An arginine on a helix of RelE, an addiction module toxin from Actinoplanes, stood at the heart of this site, its long, charged side chain flanked by small and hydrophobic residues. A 66-residue minibinder met this surface with two helices and the loop between them. All structures and changes in binding described here came from computation, not experiment.

Target sequence: MRLNSGVTRMNKQPDPTPATWTIEVCKTRAGREPFTTFLSSLNPYQRAIAATAIRTVLATRGHAVCETEWGKPLGKGLYEFRVRRTLAAICSEAGIEPPSGIPGGGRVLLRVFFVAYGDRIVLLLGGYNKGRDPSRFRQLREIRRARSILREFRRDQ

Starting binder: RRIPRFRDISEEEARRAMGNPAVRFLVEQLKNPGRDPKNRAFFALVIRIMLRDLRRERRRRRRRRR

Predicted complex (target, then binder):
């Protein structure tokens, strides 16, 4: 009997493990990096949460995060990645060793704006800390800003 | 090109990270690239920002103590 006789079945199944998406940081025409500015506004714990969530969830799933509570489509190809976890919870869900000795952090409420383009590329457009400023005015302003950055990016393509 | 390429952090930068558990955790993840080799540059950017801000915070604390 051949060793591979059972592996050639037709299936409509999702790929066993999707290829990792490439994470890129948008640089505007003026030379600014809005996502880098966002990271700089966070404390070290919040940065670790954002970076780890982007690596383990966003880079794994791309825009498919919008099929779960991790994401929301905002229309016209703009997406919002929503980080609503502690670092320990993110690590547990990702099957990685959670860090010890990190001071008690409540969950965070971070929003990261992105677009998907090319061959599995996530372009980070910016973000904000909703846990610090939950107002609808701030939310609408940040979405408007992300749309402006996206329009500029598309014109340059 | 609008999206810059980033280099890994230096051993000196990694050593400085040992004083902060969150930074140390990210540095250790960078040292284990097998799960996500494509995104080493992104992680290195994040760590570089964190180290820069830690240096600025140390300078401010030294001034306040004097």
């Amino acid at each position: 009997m051949r060793l591979n006789s059972g592996v050639t079945r037709m299936n409509k199944q999702p790929d066993p493990t999707p290829a990792t998406w490439t994470i890129e940081v948008c640089k505007t025409r003026a030379g600014r990096e809005p996502f880098t500015t966002f990271l700089s506004s966070l404390n070290p714990y919040q940065r670790a949460i954002a970076a780890t969530a982007i690596r383990t969830v966003l880079a794994t799933r791309g825009h498919a995060v919008c099929e779960t509570e991790w994401g929301k489509p905002l229309g016209k190809g703009l997406y919002e990645f929503r980080v609503r976890r502690t670092l320990a919870a993110i690590c547990s869900e990702a099957g990685i060793e959670p860090p010890s000795g990190i001071p008690g952090g409540g969950r965070v409420l971070l929003r990261v704006f992105f677009v998907a383009y090319g061959d599995r590329i996530v372009l980070l457009l910016g973000g904000y800390n909703k846990g610090r400023d939950p107002s609808r005015f701030r939310q609408l302003r940040e979405i408007r800003r992300a749309r402006s950055i996206l329009r500029e990016f598309r014109r340059d393509q | 090109r609008r999206i810059p390429r980033f280099r890994d952090i230096s051993e000196e930068e990694a050593r400085r990270a040992m004083g902060n558990p969150a930074v140390r955790f990210l540095v250790e993840q960078l040292k284990n690239p097998g799960r996500d080799p494509k995104n080493r540059a992104f992680f290195a950017l994040v760590i570089r920002i964190m180290l820069r801000d830690l240096r600025r915070e140390r300078r401010r604390r030294r001034r306040r103590r004097r």

The first trial, K38I+M50L, changed the binder's Lys38, a loop residue hydrogen-bonded to the backbone of target Thr20, and Met50, which lay against target Pro44 and Arg47 from the third helix. Predicted affinity fell. Leu50 kept the same neighbors, while Ile38 touched target Thr20 and Thr22 but could not donate a side-chain hydrogen bond. That loss may have mattered, as may two bonds lost elsewhere, from the binder's Gln29 and Arg35.

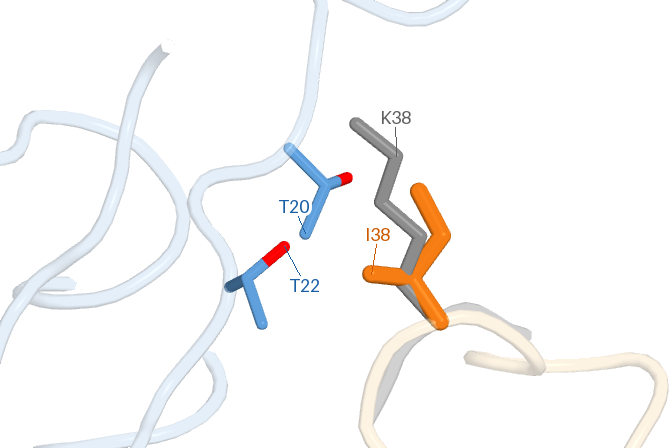
K38I beside target Thr20 and Thr22, with the old side chain gray, the new one orange and target residues blue. These views use one predicted model apiece and draw its polar contacts as dashes; the description keeps to bonds found in a majority of the models.

In D36I+R52N, the binder gave up Asp36, which rested on the site's arginine, Arg55, and Arg52, which hydrogen-bonded to target Ser40. The pair was predicted to be neutral. Ile36 reached target Arg55, Thr56 and Ile96, whereas Asn52 made no lasting contact. Either the effects cancelled or neither mattered much.

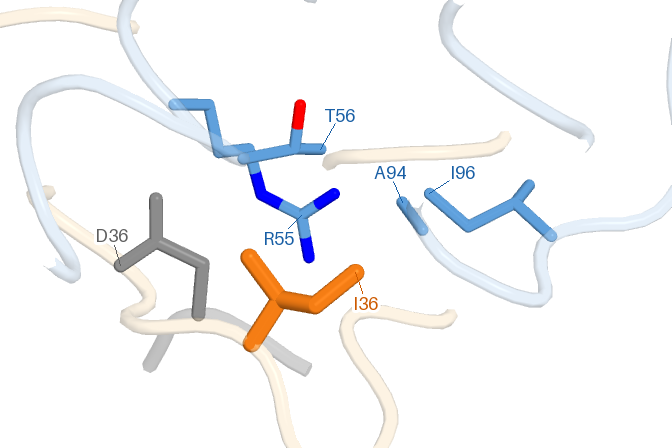
D36I with target Arg55, Thr56, Ala94 and Ile96, the old binder overlaid on the new pose.

F43M+I49V altered the third helix, where Phe43 touched target Ala51 and Arg55, and Ile49 touched target Thr36 and Leu39. Predicted affinity rose, making this the best design so far. Both new residues kept those partners, and the binder's Phe25 gained target Thr52. Slimmer side chains may have seated the helix better, though the contacts hardly explained the gain.

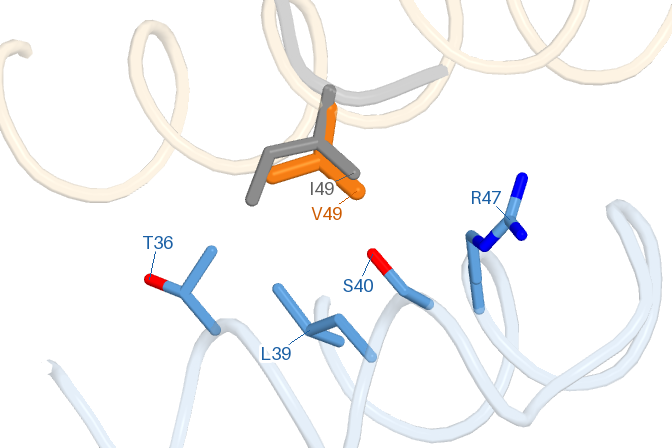
I49V with target Thr36, Leu39, Ser40 and Arg47.

On that new background, P33Y+G34P replaced two loop residues without steady target contacts. Predicted affinity held level. Tyr33 found target Arg55, but the binder's Asp36 let go of it, so one contact perhaps just replaced another.

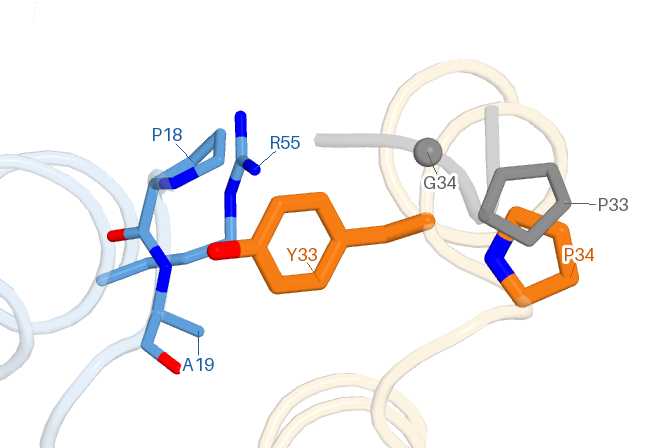
P33Y+G34P near target Pro18, Ala19 and Arg55.

Next came F42L+M43V. The binder's Phe42 occupied a hydrophobic patch formed by target Ile23, Phe35, Ala51, Ile54 and Leu124, with Met43 alongside at Ala51 and Arg55. The substitutions were predicted to be neutral. Leu42 retained only target Ile54 and Val43 merely grazed Arg55, but the binder's Leu45, Val46 and Val49 picked up contacts that possibly compensated.

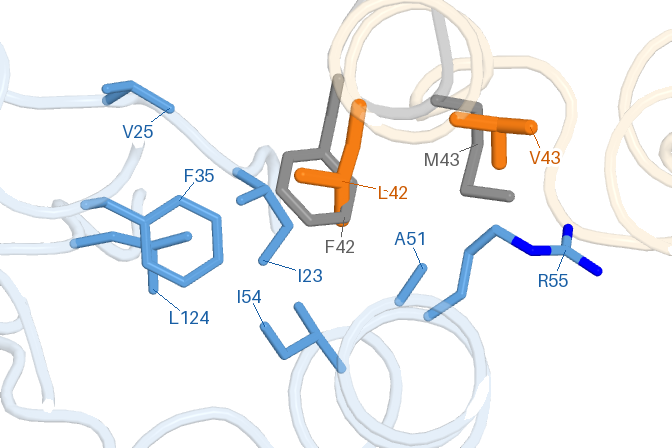
F42L+M43V amid target Ile23, Val25, Phe35, Ala51, Ile54, Arg55 and Leu124.

P21E+F25Y moved to the second helix, where Pro21 met target Gly101 and Ile102, and Phe25 nestled among target Thr52, Leu87, Cys91, Ile96 and Pro99. This was predicted to be deleterious. The binder shifted, Tyr25 kept only target Pro99, and Glu21 made just glancing contact. Adding a charge and a hydroxyl together probably disturbed this largely nonpolar patch.

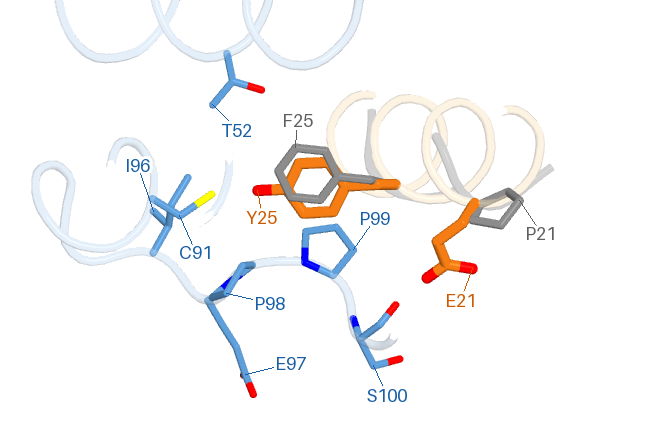
P21E+F25Y near target Thr52, Cys91 and the Ile96 to Ser100 stretch.

L26R+R35A replaced Leu26, which sat against target Ala48, and Arg35, which bonded to the backbone of target Gly95 and touched Ile96. Predicted affinity dropped. Arg26 hydrogen-bonded to target Ala48 and Thr52, and the Ala35 backbone to Arg55, but the pose moved and the binder's Gln29 lost its bond to Arg55. The new bonds apparently did not repay the rearrangement.

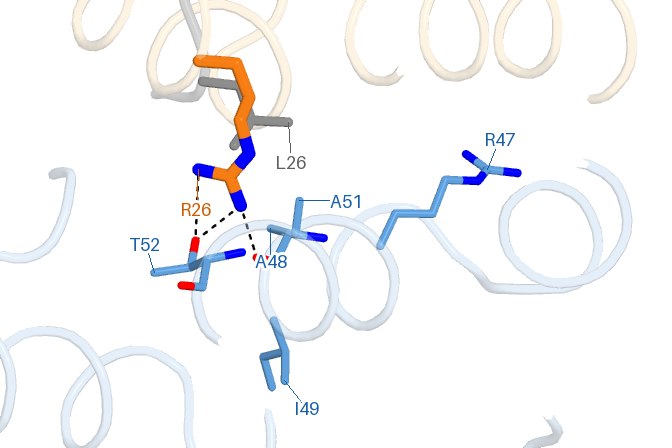
L26R against the target helix from Arg47 to Thr52.

L26P+F42W again changed the leucine over target Ala48, along with the phenylalanine in the patch around target Ile23 and Phe35. Predicted affinity fell steeply. Both new residues kept most or all of the old neighbors, yet the binder shifted and its Gln29 and Asp36 left target Arg55. Proline may have distorted the helix, or tryptophan crowded the patch.

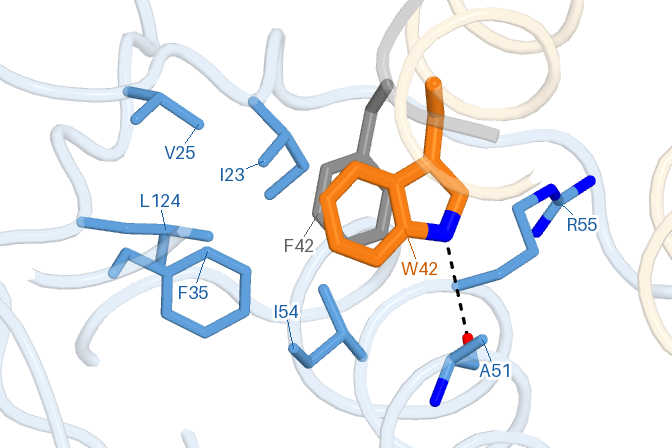
F42W amid target Ile23, Val25, Phe35, Ala51, Ile54, Arg55 and Leu124.

F25V+F42L shrank two binder aromatics, one by target Cys91 and Pro99, the other by target Ile23 and Phe35. The combination was predicted to be strongly deleterious. No reliable pose emerged, so new contacts could not be assigned. Since F42L had been tolerated alongside M43V, suspicion fell on Val25 or on trimming both rings at once.

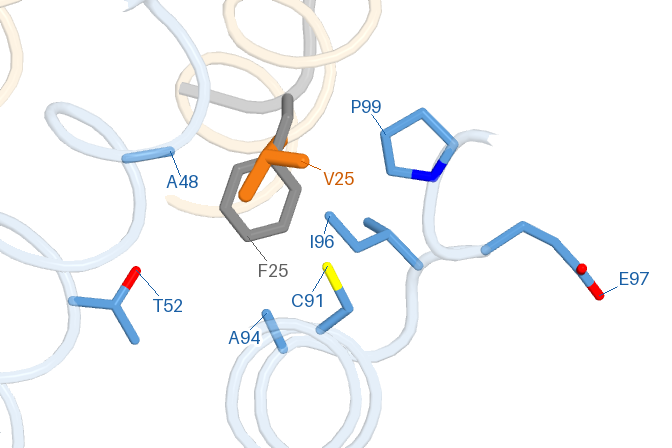
F25V with target Ala48, Thr52, Cys91, Ala94, Ile96, Glu97 and Pro99.

K38R+R52L revisited the lysine bonded to the backbone of target Thr20, by now also touching Thr22, and the arginine bonded to target Ser40. It was predicted to be beneficial and became the best design so far. Arg38 preserved the lysine's contacts, the binder's Asp36 gained Thr20, and Leu52 had no steady partner. Guanidinium may suit that backbone better, or leucine may have helped simply by replacing a charge on a very basic helix.

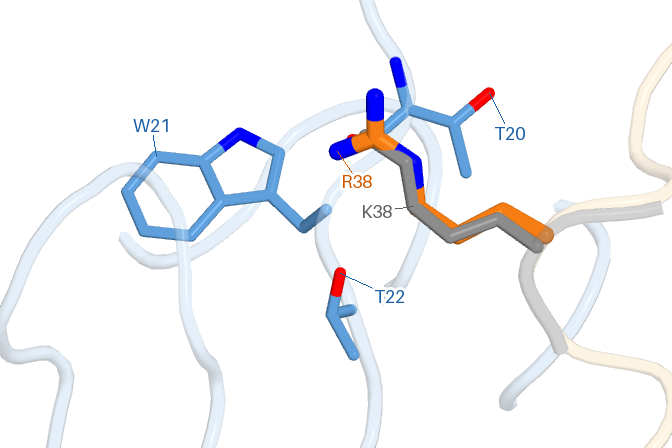
K38R beside target Thr20, Trp21 and Thr22.

In Q29K+P33V, both outgoing residues hydrogen-bonded to target Arg55: Gln29, which also touched target Ile96, and Pro33, through its backbone. A large fall in predicted affinity followed. Lys29 lay against target Thr52, and Val33 touched Arg55 without bonding. Lysine cannot accept a hydrogen bond and would tend to repel arginine, a plausible cause.

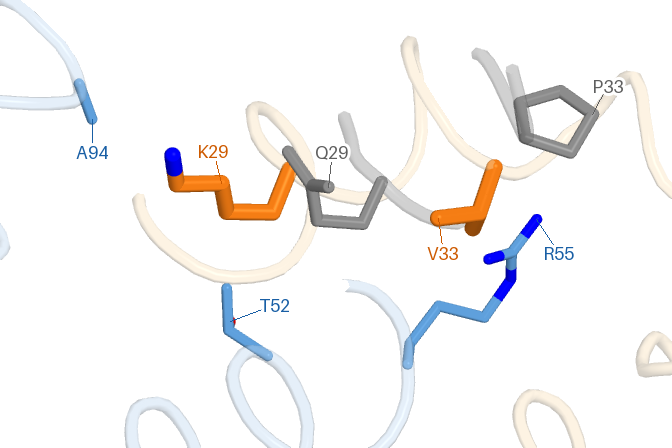
Q29K+P33V with target Thr52, Arg55 and Ala94, the old binder overlaid on the new pose.

L26V+Q29R changed the binder's contact with target Ala48 and, again, the glutamine bonded to Arg55. Predicted affinity declined. Val26 stayed on Ala48, but Arg29 turned to target Gln13, the pose moved, and the binder's Arg38 lost its bond to Thr20. New salt bridges elsewhere seemingly could not make up for this.

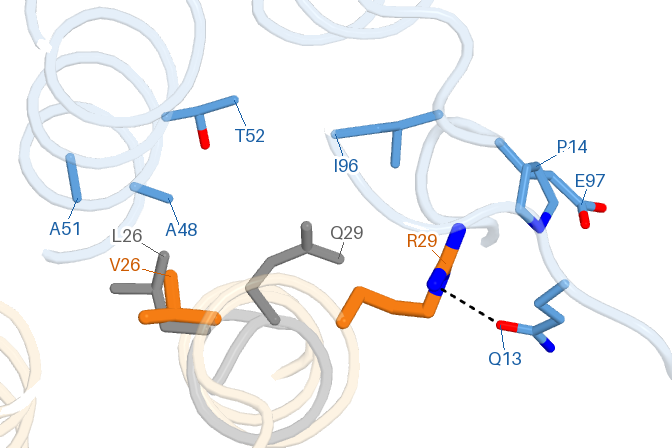
L26V+Q29R with target Gln13, Pro14, Ala48, Ala51, Thr52, Ile96 and Glu97.

Q29N+L45V shortened that same glutamine and the third helix's Leu45, which touched target Val25. The pair was predicted to be highly deleterious. Asn29 only brushed target Gln13, and Val45 moved to target Thr36. Asparagine kept the amide but presumably lacked the reach for Arg55; valine, a poorer helix former, may have added to the cost.

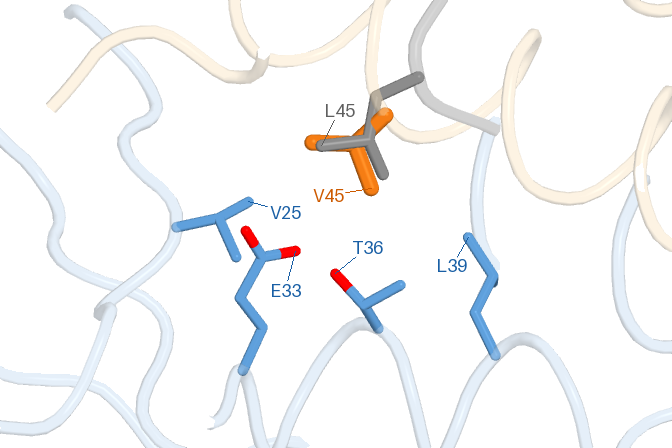
L45V with target Val25, Glu33, Thr36 and Leu39.

F25R+L45Q put polar residues in place of Phe25, then against target Leu87, Cys91, Ile96 and Pro99, and Leu45, against target Val25. Predicted affinity was essentially unchanged. Arg25 kept only Ile96 and Gln45 bonded to target Glu33. The binder repositioned, bringing its Phe6 onto target Arg107 and Leu109 and its Asp8 to Gln46, which may have offset the lost packing.

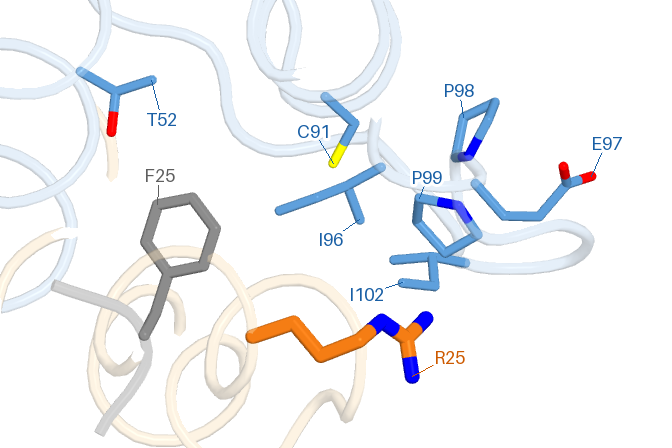
F25R with target Thr52, Cys91, Ile96, Glu97, Pro98, Pro99 and Ile102.

N20E+A22N lay at the start of the second helix, where Asn20 skimmed target Pro44 and Ala22 rested on it. Predicted affinity rose, and this became the best design so far. Glu20 remained peripheral, but Asn22 spread across target Pro44, Tyr45, Ala48 and Ile102, and the binder's Leu26 gained Ala51. Fuller packing was a likely reason, though glutamate could also have stabilized the helix's amino end.

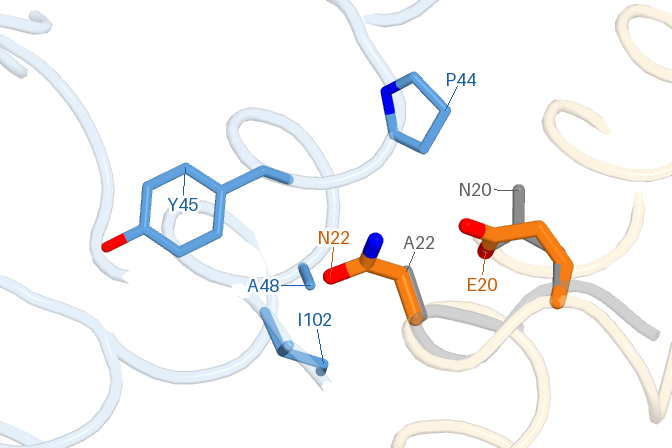
N20E+A22N beside target Pro44, Tyr45, Ala48 and Ile102.

P33Y+M50F replaced the loop proline, now without a steady partner, and the methionine against target Pro44 and Arg47. Predicted affinity fell sharply. Tyr33 stayed free and Phe50 kept the same neighbors, but the binder shifted and its Leu26 and Met43 left target Ala51. P33Y had earlier been part of a neutral pair, so the rigid ring at 50 seemed the likelier cause.

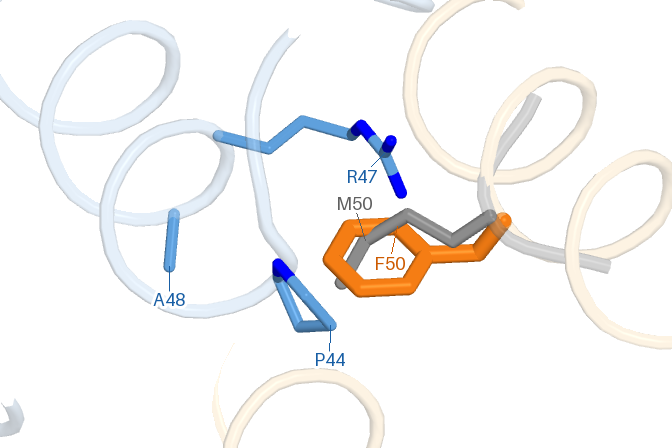
M50F with target Pro44, Arg47 and Ala48.

The best design overall carried N20E+A22N+K38R+F43M+I49V+R52L, with a confidently modelled interface and predicted affinity far above the starting binder's.

Final binder: RRIPRFRDISEEEARRAMGEPNVRFLVEQLKNPGRDPRNRAFMALVIRVMLLDLRRERRRRRRRRR

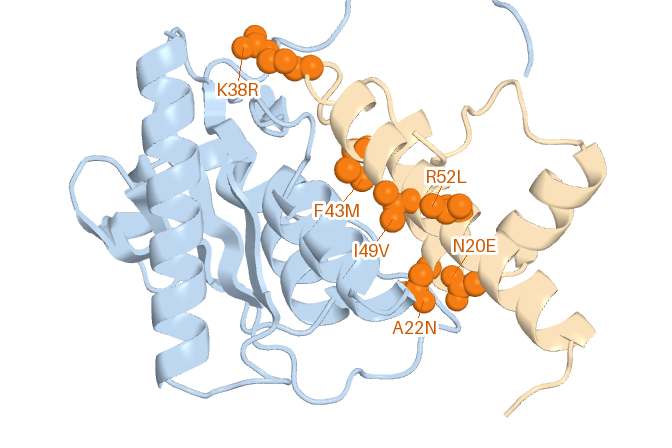
The final complex, target pale blue and binder pale orange, with side chains changed from the start as orange spheres.

Because substitutions came in pairs, individual preferences remained inferences. The predictions favored a hydrophobic binder face: Phe25 by target Leu87, Cys91 and Pro99, Leu26 over Ala48, Phe42 by Ile23 and Phe35, and moderately sized Met43, Val49 and Met50 along the target helix. Around it they favored Asn22 by target Pro44 and Tyr45, Gln29 reaching Arg55, and Arg38 donating to the Thr20 backbone. The binder's Asn39, bonded to the backbone of target Trp21 and Ile23, and Asp53, salt-bridged to Arg47, persisted but were never varied, while the bond to target Ser40 appeared dispensable. The predictions argued against a basic or shortened side chain at binder position 29, arginine, proline or valine at 26, leucine or phenylalanine at 50, and shrinking Phe25 and Phe42 together.